# Tuning an antibody Fv against a cysteine desulfurase

The target is a cysteine desulfurase from Lactobacillaceae, possibly just one domain of it.

Target sequence: MAFAKENRLLGDNITYKINPSVKKFTLRDLGFNDTNAENFLYERSLDVNNPYGNGIRIKITFKNDLTGFKMSIVTGNGMQKVNIFKDEKHKSDVDQVRFILNNLIEREVIIEA

Starting Fv, numbered sequentially along each chain: VH: EVQLQESGPSLVKPSQTLSLTCSVTGDSNPHRSRSWIRKFPGNKLEYMGYILPKGTTYYHPSLKSRISITRDTSKNQYYLQLNSVTTEDTATYYCASRIPSVWGAGTTVTVSS VL: DIVLTQSPATLSVTPGDSVSLSCRASQSVGGDLHWYQQKSHESPRLLIKYRSIRESGIPSRFSGSGSGTDFTLSINSVETEDFGMYFCQQGQSPPVTFGGGTKLEIK

Predicted starting complex, target first:
Amino acid sequence: MAFAKENRLLGDNITYKINPSVKKFTLRDLGFNDTNAENFLYERSLDVNNPYGNGIRIKITFKNDLTGFKMSIVTGNGMQKVNIFKDEKHKSDVDQVRFILNNLIEREVIIEA
Amino acid sequence: EVQLQESGPSLVKPSQTLSLTCSVTGDSNPHRSRSWIRKFPGNKLEYMGYILPKGTTYYHPSLKSRISITRDTSKNQYYLQLNSVTTEDTATYYCASRIPSVWGAGTTVTVSS
Amino acid sequence: DIVLTQSPATLSVTPGDSVSLSCRASQSVGGDLHWYQQKSHESPRLLIKYRSIRESGIPSRFSGSGSGTDFTLSINSVETEDFGMYFCQQGQSPPVTFGGGTKLEIK
């Protein structure tokens, strides 16, 4: 998955864009951590009752120079992408993803395209 | 200067539906994020939910089965509907921005037979 | 749910005193913590957003600090108009929650 200015999660009908106003300070405040390549990684379980468990996770990575980002929903081991939008059993996961992404919009990190 | 003003009944009987209106002045954009918050007797605040510019809603899980937040963009008005009220819903209800930097004046609703 | 515990429940002070109000979260909220003031018969007013950013129009005697689970609102040289309720609120994880409040009152 390459860094891009626009991203859509597997099975989602909403496209998100990087906000040109994004700042490194804001990413750190939101809980992004520096990676070895000096990118910014946010990774979180979608299980509200067990946020540190091995369930389905969202990963969001911003390039160090903030020119692009990538995002995906993956299995707990990170090996496979998961389509949470495809059936009703993931409704709680979808609600959690929207909460997370809406916080990024409010902090002017991404824009809904 | 943006101003938010709540309106609706001050007294509602148990099992009825509470309906409140938030009227917005000083901001002509009808596609803002708006939230509803209530303050119970004893100074306890509860964030009830919000509506985003594209119409997506978030609701507090304990209210999800009986709450509705809607809007009328032609009137720049936002609405709270809370079904099947009990005396435990007696509170002062505020509309606000999503991260509530702007709060309405509040309206006190008593649920009593 | 993330529980925000505010302490003390009540602070009695004389104008001119400097005070610190504590908000402790049951799990990390990063920097997504905000402080509000509510005086008698008024709506809440945002003081500090995102841990430490003072909202426009808020006097410089108000400041916020902390991170993760431990946050502090400081008021340097309390003025008579500062008496009232103070609440913290987190927006990191649903549900969005408020603390129980600290009452700042005149001694």

All structures and changes in binding described here come from computation, not measurement.

## VH L52I and VL Y50D

VH Leu52, in CDR-H2, rests against target Asn102, while VL Tyr50, in CDR-L2, lies on target Arg107. With both swapped, predicted affinity decreases. The complex cannot be placed reliably, so there are no new contacts to read. Aspartate complements arginine in charge, but may be a poor substitute for a broad aromatic face.

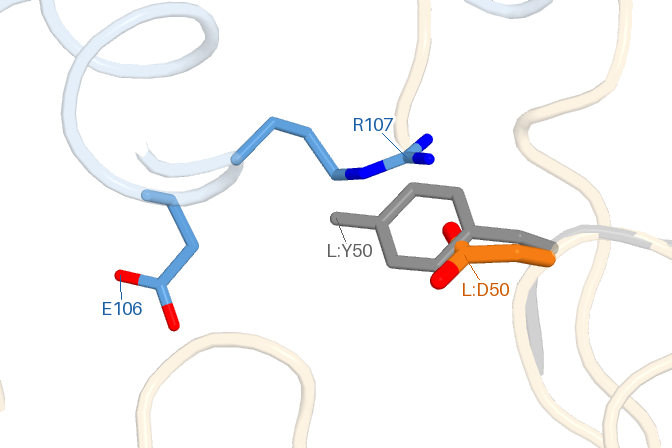
VL Y50D overlaid on the parent pose near target Glu106 and Arg107, with the old side chain gray, the new one orange and target residues blue. Only one of the repeated predictions is pictured each time, with dashes for its possible hydrogen bonds; the text goes by what most predictions agree on, which may be fewer bonds.

## VH I99V and VL P94R

In CDR-H3, VH Ile99 leans on target Glu106; in CDR-L3, VL Pro94 sits against target Gln96 and Phe99. Predicted binding is reduced, and no dependable pose emerges. Valine trims one contact and arginine puts a long, charged chain where a compact ring meets phenylalanine, so either could be responsible.

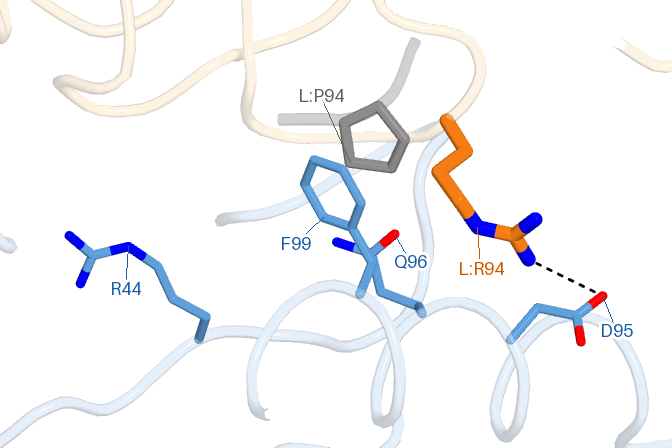
VL P94R with target Arg44, Asp95, Gln96 and Phe99.

## VH L52K and VL D32N

This design changes VH Leu52, on target Asn102, together with VL Asp32, a CDR-L1 residue that only grazes target Asp29 and Asn103. The pair is expected to reduce affinity. The binding mode is uncertain, and although lysine may suit a packing position poorly, the two swaps cannot be separated.

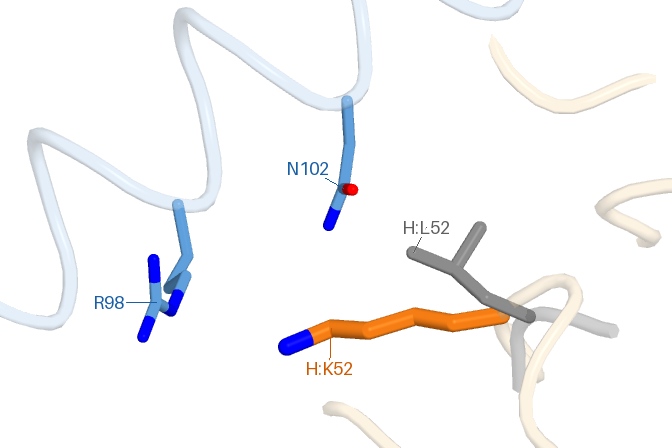
VH L52K beside target Arg98 and Asn102.

## VH R98G

VH Arg98, in CDR-H3, packs against target Asn102 and Glu106, hydrogen-bonds to Asn103 and forms a salt bridge with Glu106. Replacing it with glycine gives a large predicted gain.

Gly98 hardly reaches the target, but the Fv settles into a different pose. VH His31 now meets target Ile111, VH Ser33 makes a backbone hydrogen bond with target Glu106, and VH Leu52 reaches target Ile105. For all its contacts, the arginine was probably holding CDR-H1 and CDR-H2 away from a better fit. This design becomes the parent sequence.

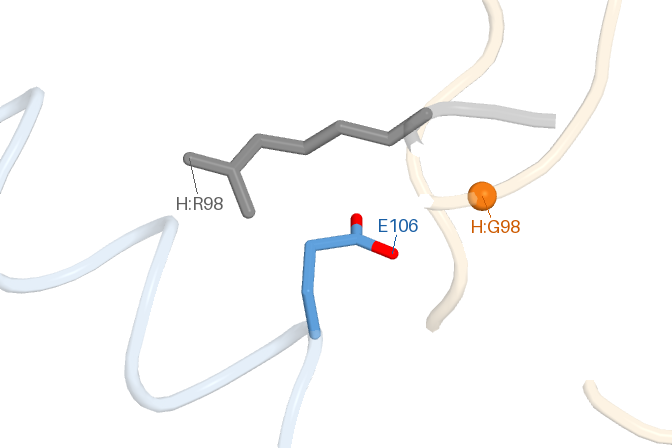
VH R98G near target Glu106, with the old binder overlaid on the new pose.

## VH L52D

VH Leu52 now lies against target Asn102, Ile105 and Glu112. With aspartate here, predicted affinity falls sharply and the model finds no convincing arrangement. A carboxylate beside an isoleucine and a glutamate would plausibly cost hydrophobic contact while adding repulsion.

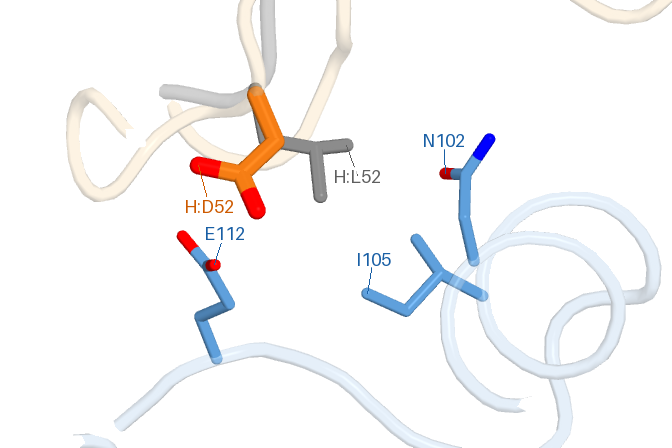
VH L52D overlaid on the parent pose, with target Asn102, Ile105 and Glu112.

## VH R32D/I99Q

VH Arg32, in CDR-H1, forms salt bridges with target Glu106 and Glu108 and hydrogen-bonds to the Glu106 backbone. VH Ile99 only brushes that glutamate in this pose. The result is a large predicted loss, with no trustworthy structure. Reversing the charge next to two glutamates is the likelier cause, though the glutamine may contribute.

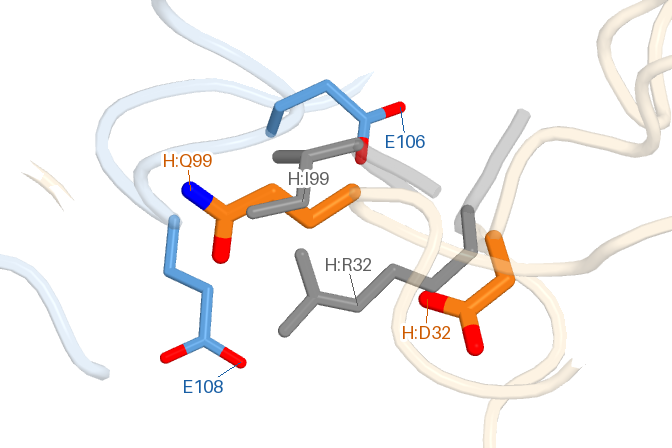
VH R32D/I99Q overlaid on the parent pose, with target Glu106 and Glu108.

## VH R32Q and VL G91A

Here VH Arg32, the partner of target Glu106 and Glu108, becomes neutral, and VL Gly91, whose backbone hydrogen-bonds to target Asn103, gains a methyl group. Predicted affinity decreases. VL Ala91 keeps the backbone bond, whereas VH Gln32 retains only a glancing contact with target Glu106. That points toward the missing salt bridges, without clearing the alanine.

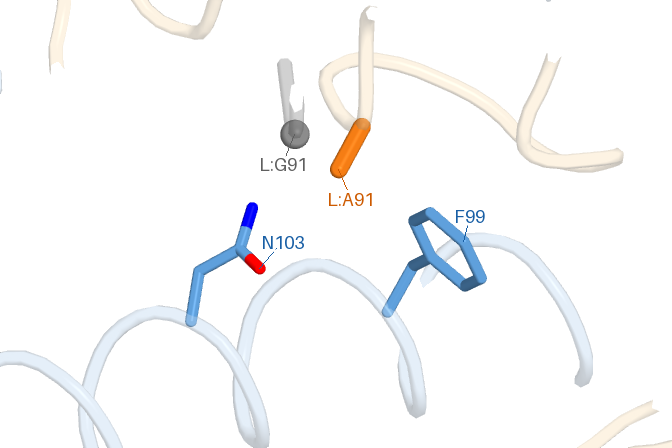
VL G91A beside target Phe99 and Asn103.

## VH S33R and VL S93A

VH Ser33, in CDR-H1, hydrogen-bonds to target Glu106 through both backbone and side chain. VL Ser93, in CDR-L3, skims target Arg44 and Phe99. Predicted binding is greatly improved.

VH Arg33 lies along target Glu106, forms a salt bridge with it, and hydrogen-bonds to Asn103 and the Asn102 backbone. It engages much the same patch that VH Arg98 once did, perhaps from a better angle. VL Ala93 makes little contact, so the arginine is the likelier contributor. Some CDR-H2 contacts with target Ile105 and Glu112 lapse. Both swaps enter the parent sequence.

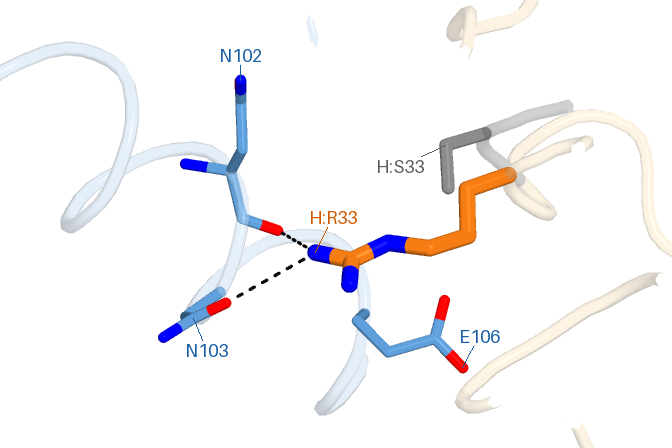
VH S33R with target Asn102, Asn103 and Glu106.

## VH G98Y and VL Y50E

VH Gly98 has only a faint contact with target Glu106, and VL Tyr50 still rests on target Arg107. Predicted affinity falls steeply, and the pose is unresolved. Tyrosine may refill space the heavy chain needs, while the new glutamate gives up a ring and brings negative charge near target Asp29 and Glu106.

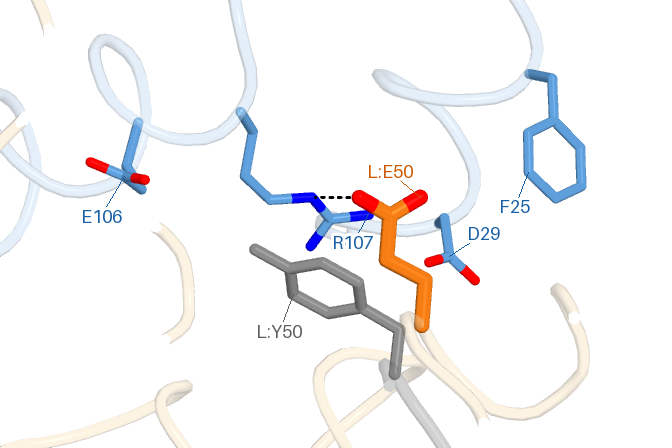
VL Y50E among target Phe25, Asp29, Glu106 and Arg107.

## VH R33Q/G98K

These swaps move a positive charge from VH Arg33, which engages target Asn102, Asn103 and Glu106, to VH position 98, at the fringe of Glu106. They are expected to reduce affinity substantially.

VH Gln33 hydrogen-bonds to target Asn102 and VH Lys98 to target Asn103, but neither forms the salt bridge. VH Asn29, His31 and Thr56 also let go of target Glu108, Ile111 and Glu112, respectively. Where the charge sits seems to matter more than simply having one.

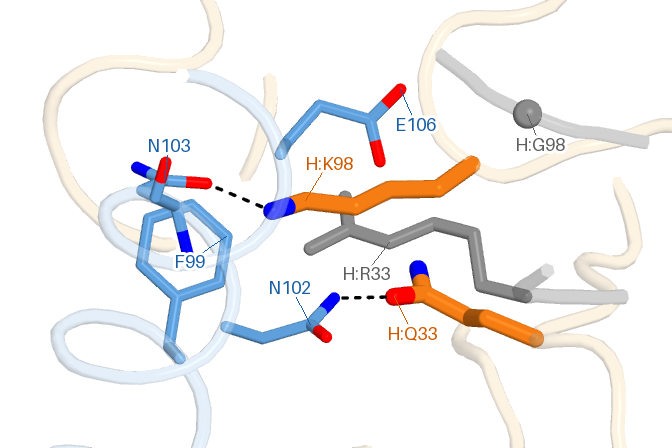
VH R33Q/G98K with target Phe99, Asn102, Asn103 and Glu106, the old binder overlaid on the new pose.

## VH R33I and VL P94V

VH Arg33, with its salt bridge to target Glu106, and VL Pro94, on target Phe99, both become branched aliphatic residues. A large predicted loss follows.

The pose shifts, leaving VH Ile33 almost out of reach of target Asn102 and Glu106. VL Val94 contacts target Asp95, Gln96 and Phe99, and VH Lys54 pairs with target Glu112. These additions apparently cannot offset the loss of the arginine network and of several other heavy-chain contacts, including the VH Tyr50 hydrogen bond to target Asn102.

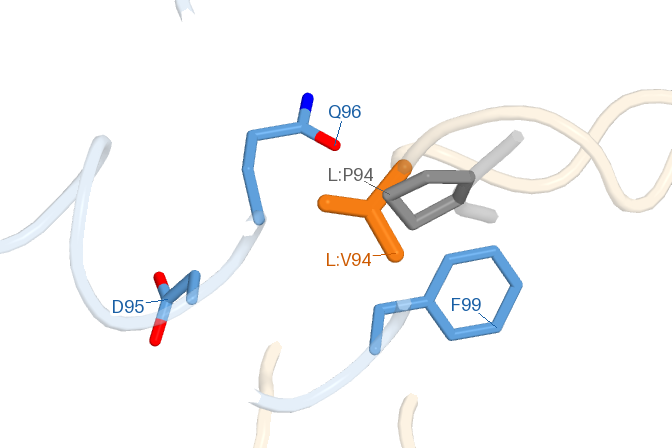
VL P94V with target Asp95, Gln96 and Phe99.

## VH Y50F

VH Tyr50, in CDR-H2, both packs against and hydrogen-bonds to target Asn102. Removing just its hydroxyl makes predicted affinity decrease markedly.

The ring stays on the asparagine, but the hydrogen bond is gone, and VH Arg33 loses its packing on target Glu106 and its bond to the Asn102 backbone. New CDR-H2 contacts with target Glu112 and Ala113 do not compensate. The hydroxyl probably helps hold this whole polar cluster in register.

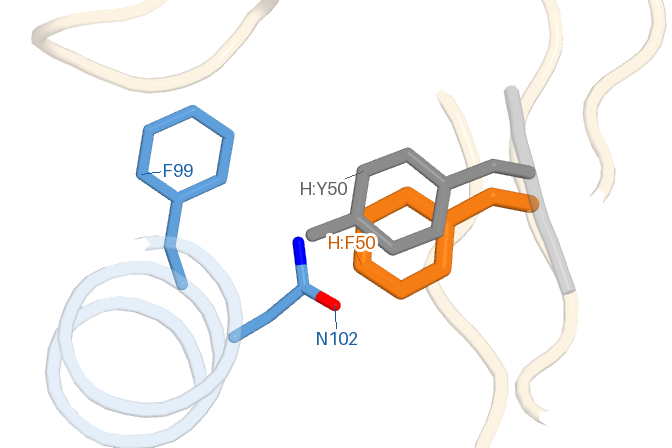
VH Y50F beside target Phe99 and Asn102.

## VH L52F and VL G30D

At this point VH Leu52 packs only against target Asn102, and VL Gly30, in CDR-L1, has no persistent partner. With both changed, predicted affinity rises.

VH Phe52 spans target Asn102 and Ile105. VL Asp30 forms a salt bridge with target Arg44 and a hydrogen bond with target Tyr52, while VL Gln27 picks up the backbone of target Val48. VH Arg33 gives up its hydrogen bonds to the two asparagines. Broader packing and a new charge pair could each help, and both swaps are carried into the parent sequence.

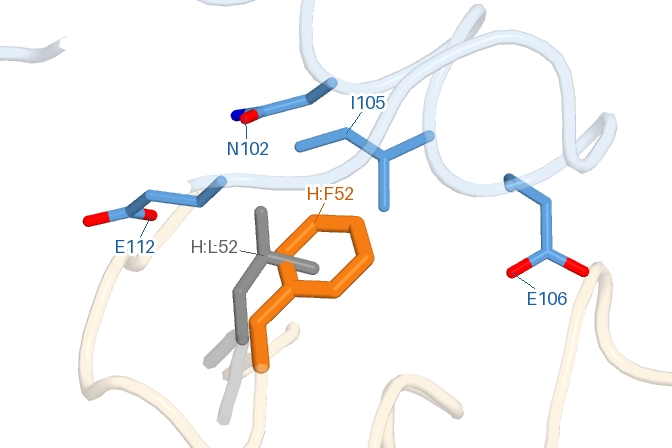
VH L52F with target Asn102, Ile105, Glu106 and Glu112.

## VH H31S/T56Y

VH His31 covers target Ile111, and VH Thr56, in CDR-H2, rests on target Arg98 while hydrogen-bonding to Glu112. Predicted binding is strongly reduced.

VH Ser31 makes no lasting contact, presumably being too short. VH Tyr56 keeps a bond to target Glu112 and reaches Ile14, but leaves Arg98. Hydrogen bonds from VH Tyr50, VL Gln27 and VL Asp30 disappear, which seems to outweigh VH Arg32 regaining its salt bridges to target Glu106 and Glu108.

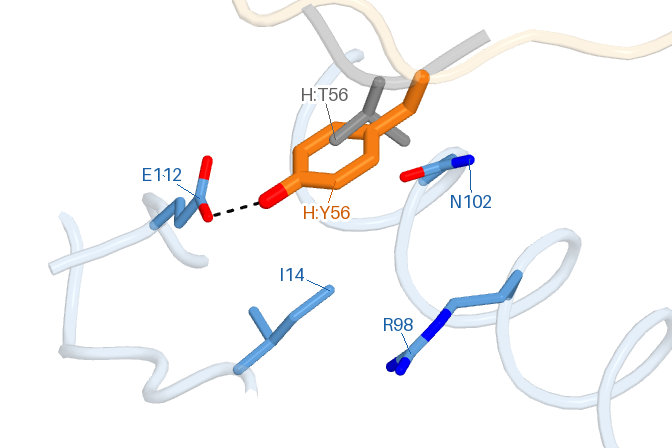
VH T56Y with target Ile14, Arg98, Asn102 and Glu112.

## VH T56Y and VL Q92F

The tyrosine swap at VH Thr56, between target Arg98 and Glu112, is now paired with one at VL Gln92, a CDR-L3 residue loosely touching target Tyr42, Phe99 and Asn103. Predicted affinity falls.

VH Tyr56 contacts target Ile14 and Glu112 as before, and VL Phe92 adds packing and a backbone hydrogen bond to target Arg44. However, VH His31, VH Tyr50 and VL Gln27 each lose an interaction, suggesting that local gains come at the expense of the overall fit.

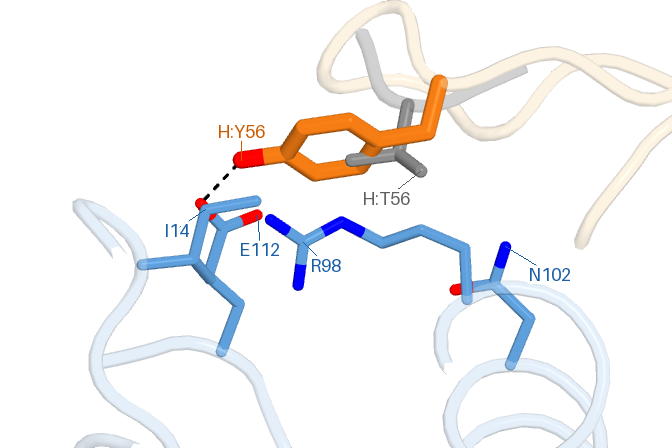
VH T56Y amid target Ile14, Arg98, Asn102 and Glu112.

## VH I99L and VL Q92F

VH Ile99 packs against target Glu106 in the parent sequence, while VL Gln92 makes only its light contacts. Predicted binding is essentially unchanged.

VH Leu99 makes a backbone hydrogen bond to target Glu106, and VL Phe92 lies on target Arg44 and Pro51, its backbone bonding to the arginine. Meanwhile VL Asp30 loses its salt bridge to that arginine, and VL Gln27 releases target Val48. It looks like an even trade, and neither swap is kept.

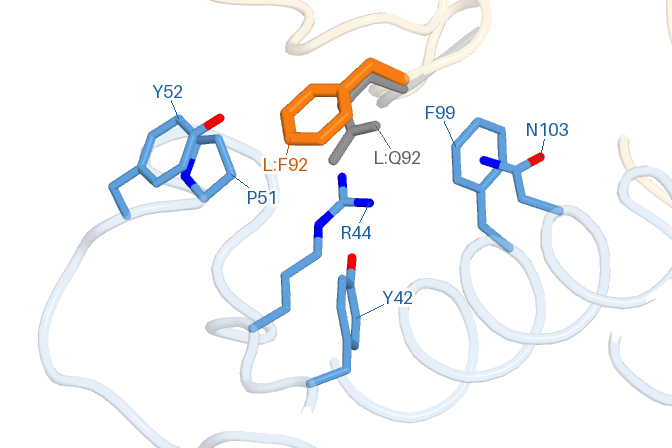
VL Q92F with target Tyr42, Arg44, Pro51, Tyr52, Phe99 and Asn103.

## VL P94V

VL Pro94 now nestles against target Val48 and Phe99. Valine on its own brings a large predicted loss.

It contacts target Asp95, Gln96 and Phe99 and adds a backbone hydrogen bond to Gln96, but leaves Val48, and VL Asp30 loses its bond to target Tyr52. The contacts alone do not explain so large a drop. Proline may be fixing the shape of CDR-L3, which would also fit the earlier arginine result.

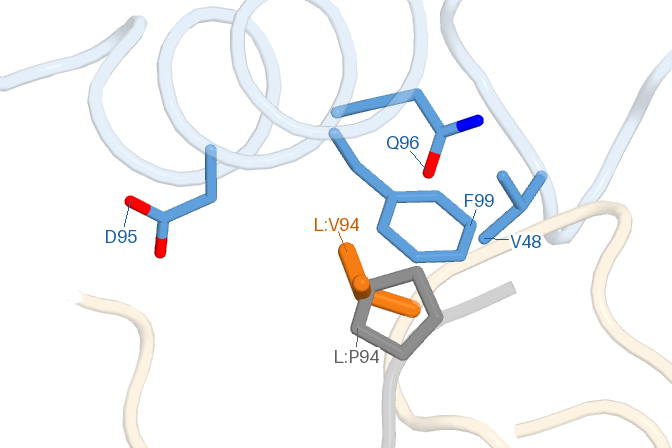
VL P94V with target Val48, Asp95, Gln96 and Phe99.

## VH T56Y

This design isolates the swap at VH Thr56, the neighbor of target Arg98 and Glu112. Predicted affinity decreases.

Tyrosine again trades target Arg98 for Ile14 while holding Glu112. Across the interface, VL Gln27 and Asp30 lose their hydrogen bonds to target Val48 and Tyr52. The VL Gln27 bond vanishes in every design with this tyrosine, so its bulk may tilt the Fv slightly.

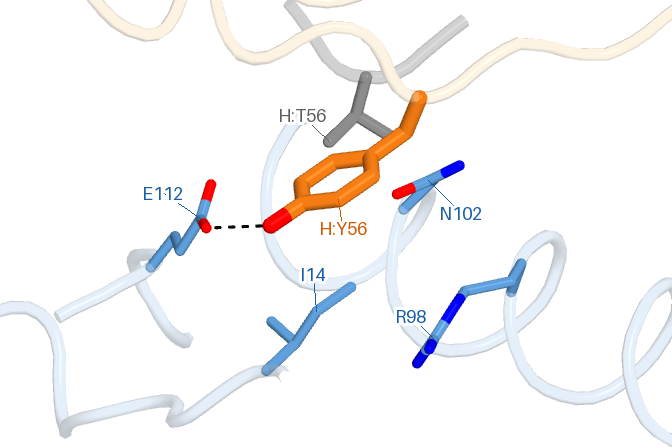
VH T56Y next to target Ile14, Arg98, Asn102 and Glu112.

## What the target wants from a binder

The best design carries VH S33R/L52F/R98G and VL G30D/S93A. Its interface is modelled with confidence, and its predicted affinity is far above that of the starting Fv.

Its sequence: VH: EVQLQESGPSLVKPSQTLSLTCSVTGDSNPHRRRSWIRKFPGNKLEYMGYIFPKGTTYYHPSLKSRISITRDTSKNQYYLQLNSVTTEDTATYYCASGIPSVWGAGTTVTVSS VL: DIVLTQSPATLSVTPGDSVSLSCRASQSVDGDLHWYQQKSHESPRLLIKYRSIRESGIPSRFSGSGSGTDFTLSINSVETEDFGMYFCQQGQAPPVTFGGGTKLEIK

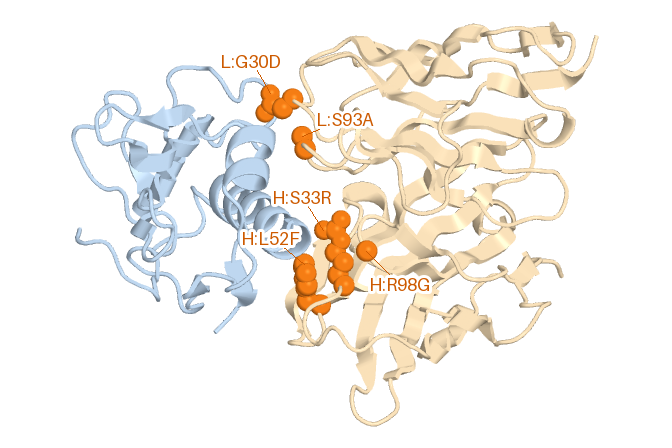
The whole complex, with the target pale blue, the binder pale orange and side chains that differ from the start as orange spheres.

The predictions favor a binder built around the target helix bearing Phe99, Asn102, Asn103 and Glu106. They favor arginine at VH 33 to pair with Glu106, glycine at VH 98 to leave room, the tyrosine hydroxyl at VH 50 for Asn102, and a large hydrophobic side chain at VH 52 over Asn102 and Ile105. Target Phe99 is covered by VH Tyr58, VL Pro94 and VL Val96, and the proline appears particularly worth keeping.

Around this core, the preferred design has compact VH Thr56 bonding to target Glu112, VH His31 on target Ile111, VL Tyr50 on target Arg107 and the VL Gly91 backbone on target Asn103. Opposite charges secure the light chain, with VL Asp30 meeting target Arg44 and VL Arg51 meeting target Asp29.

The predictions argue against aspartate at VH 52, tyrosine at VH 56, valine at VL 94 and dropping the VH Tyr50 hydroxyl. With less certainty, since those swaps came in pairs, they also disfavor removing the positive charge at VH 32 or 33 and putting an acid at VL 50. Throughout, an added contact seems to help only if the rest of the interface stays well seated.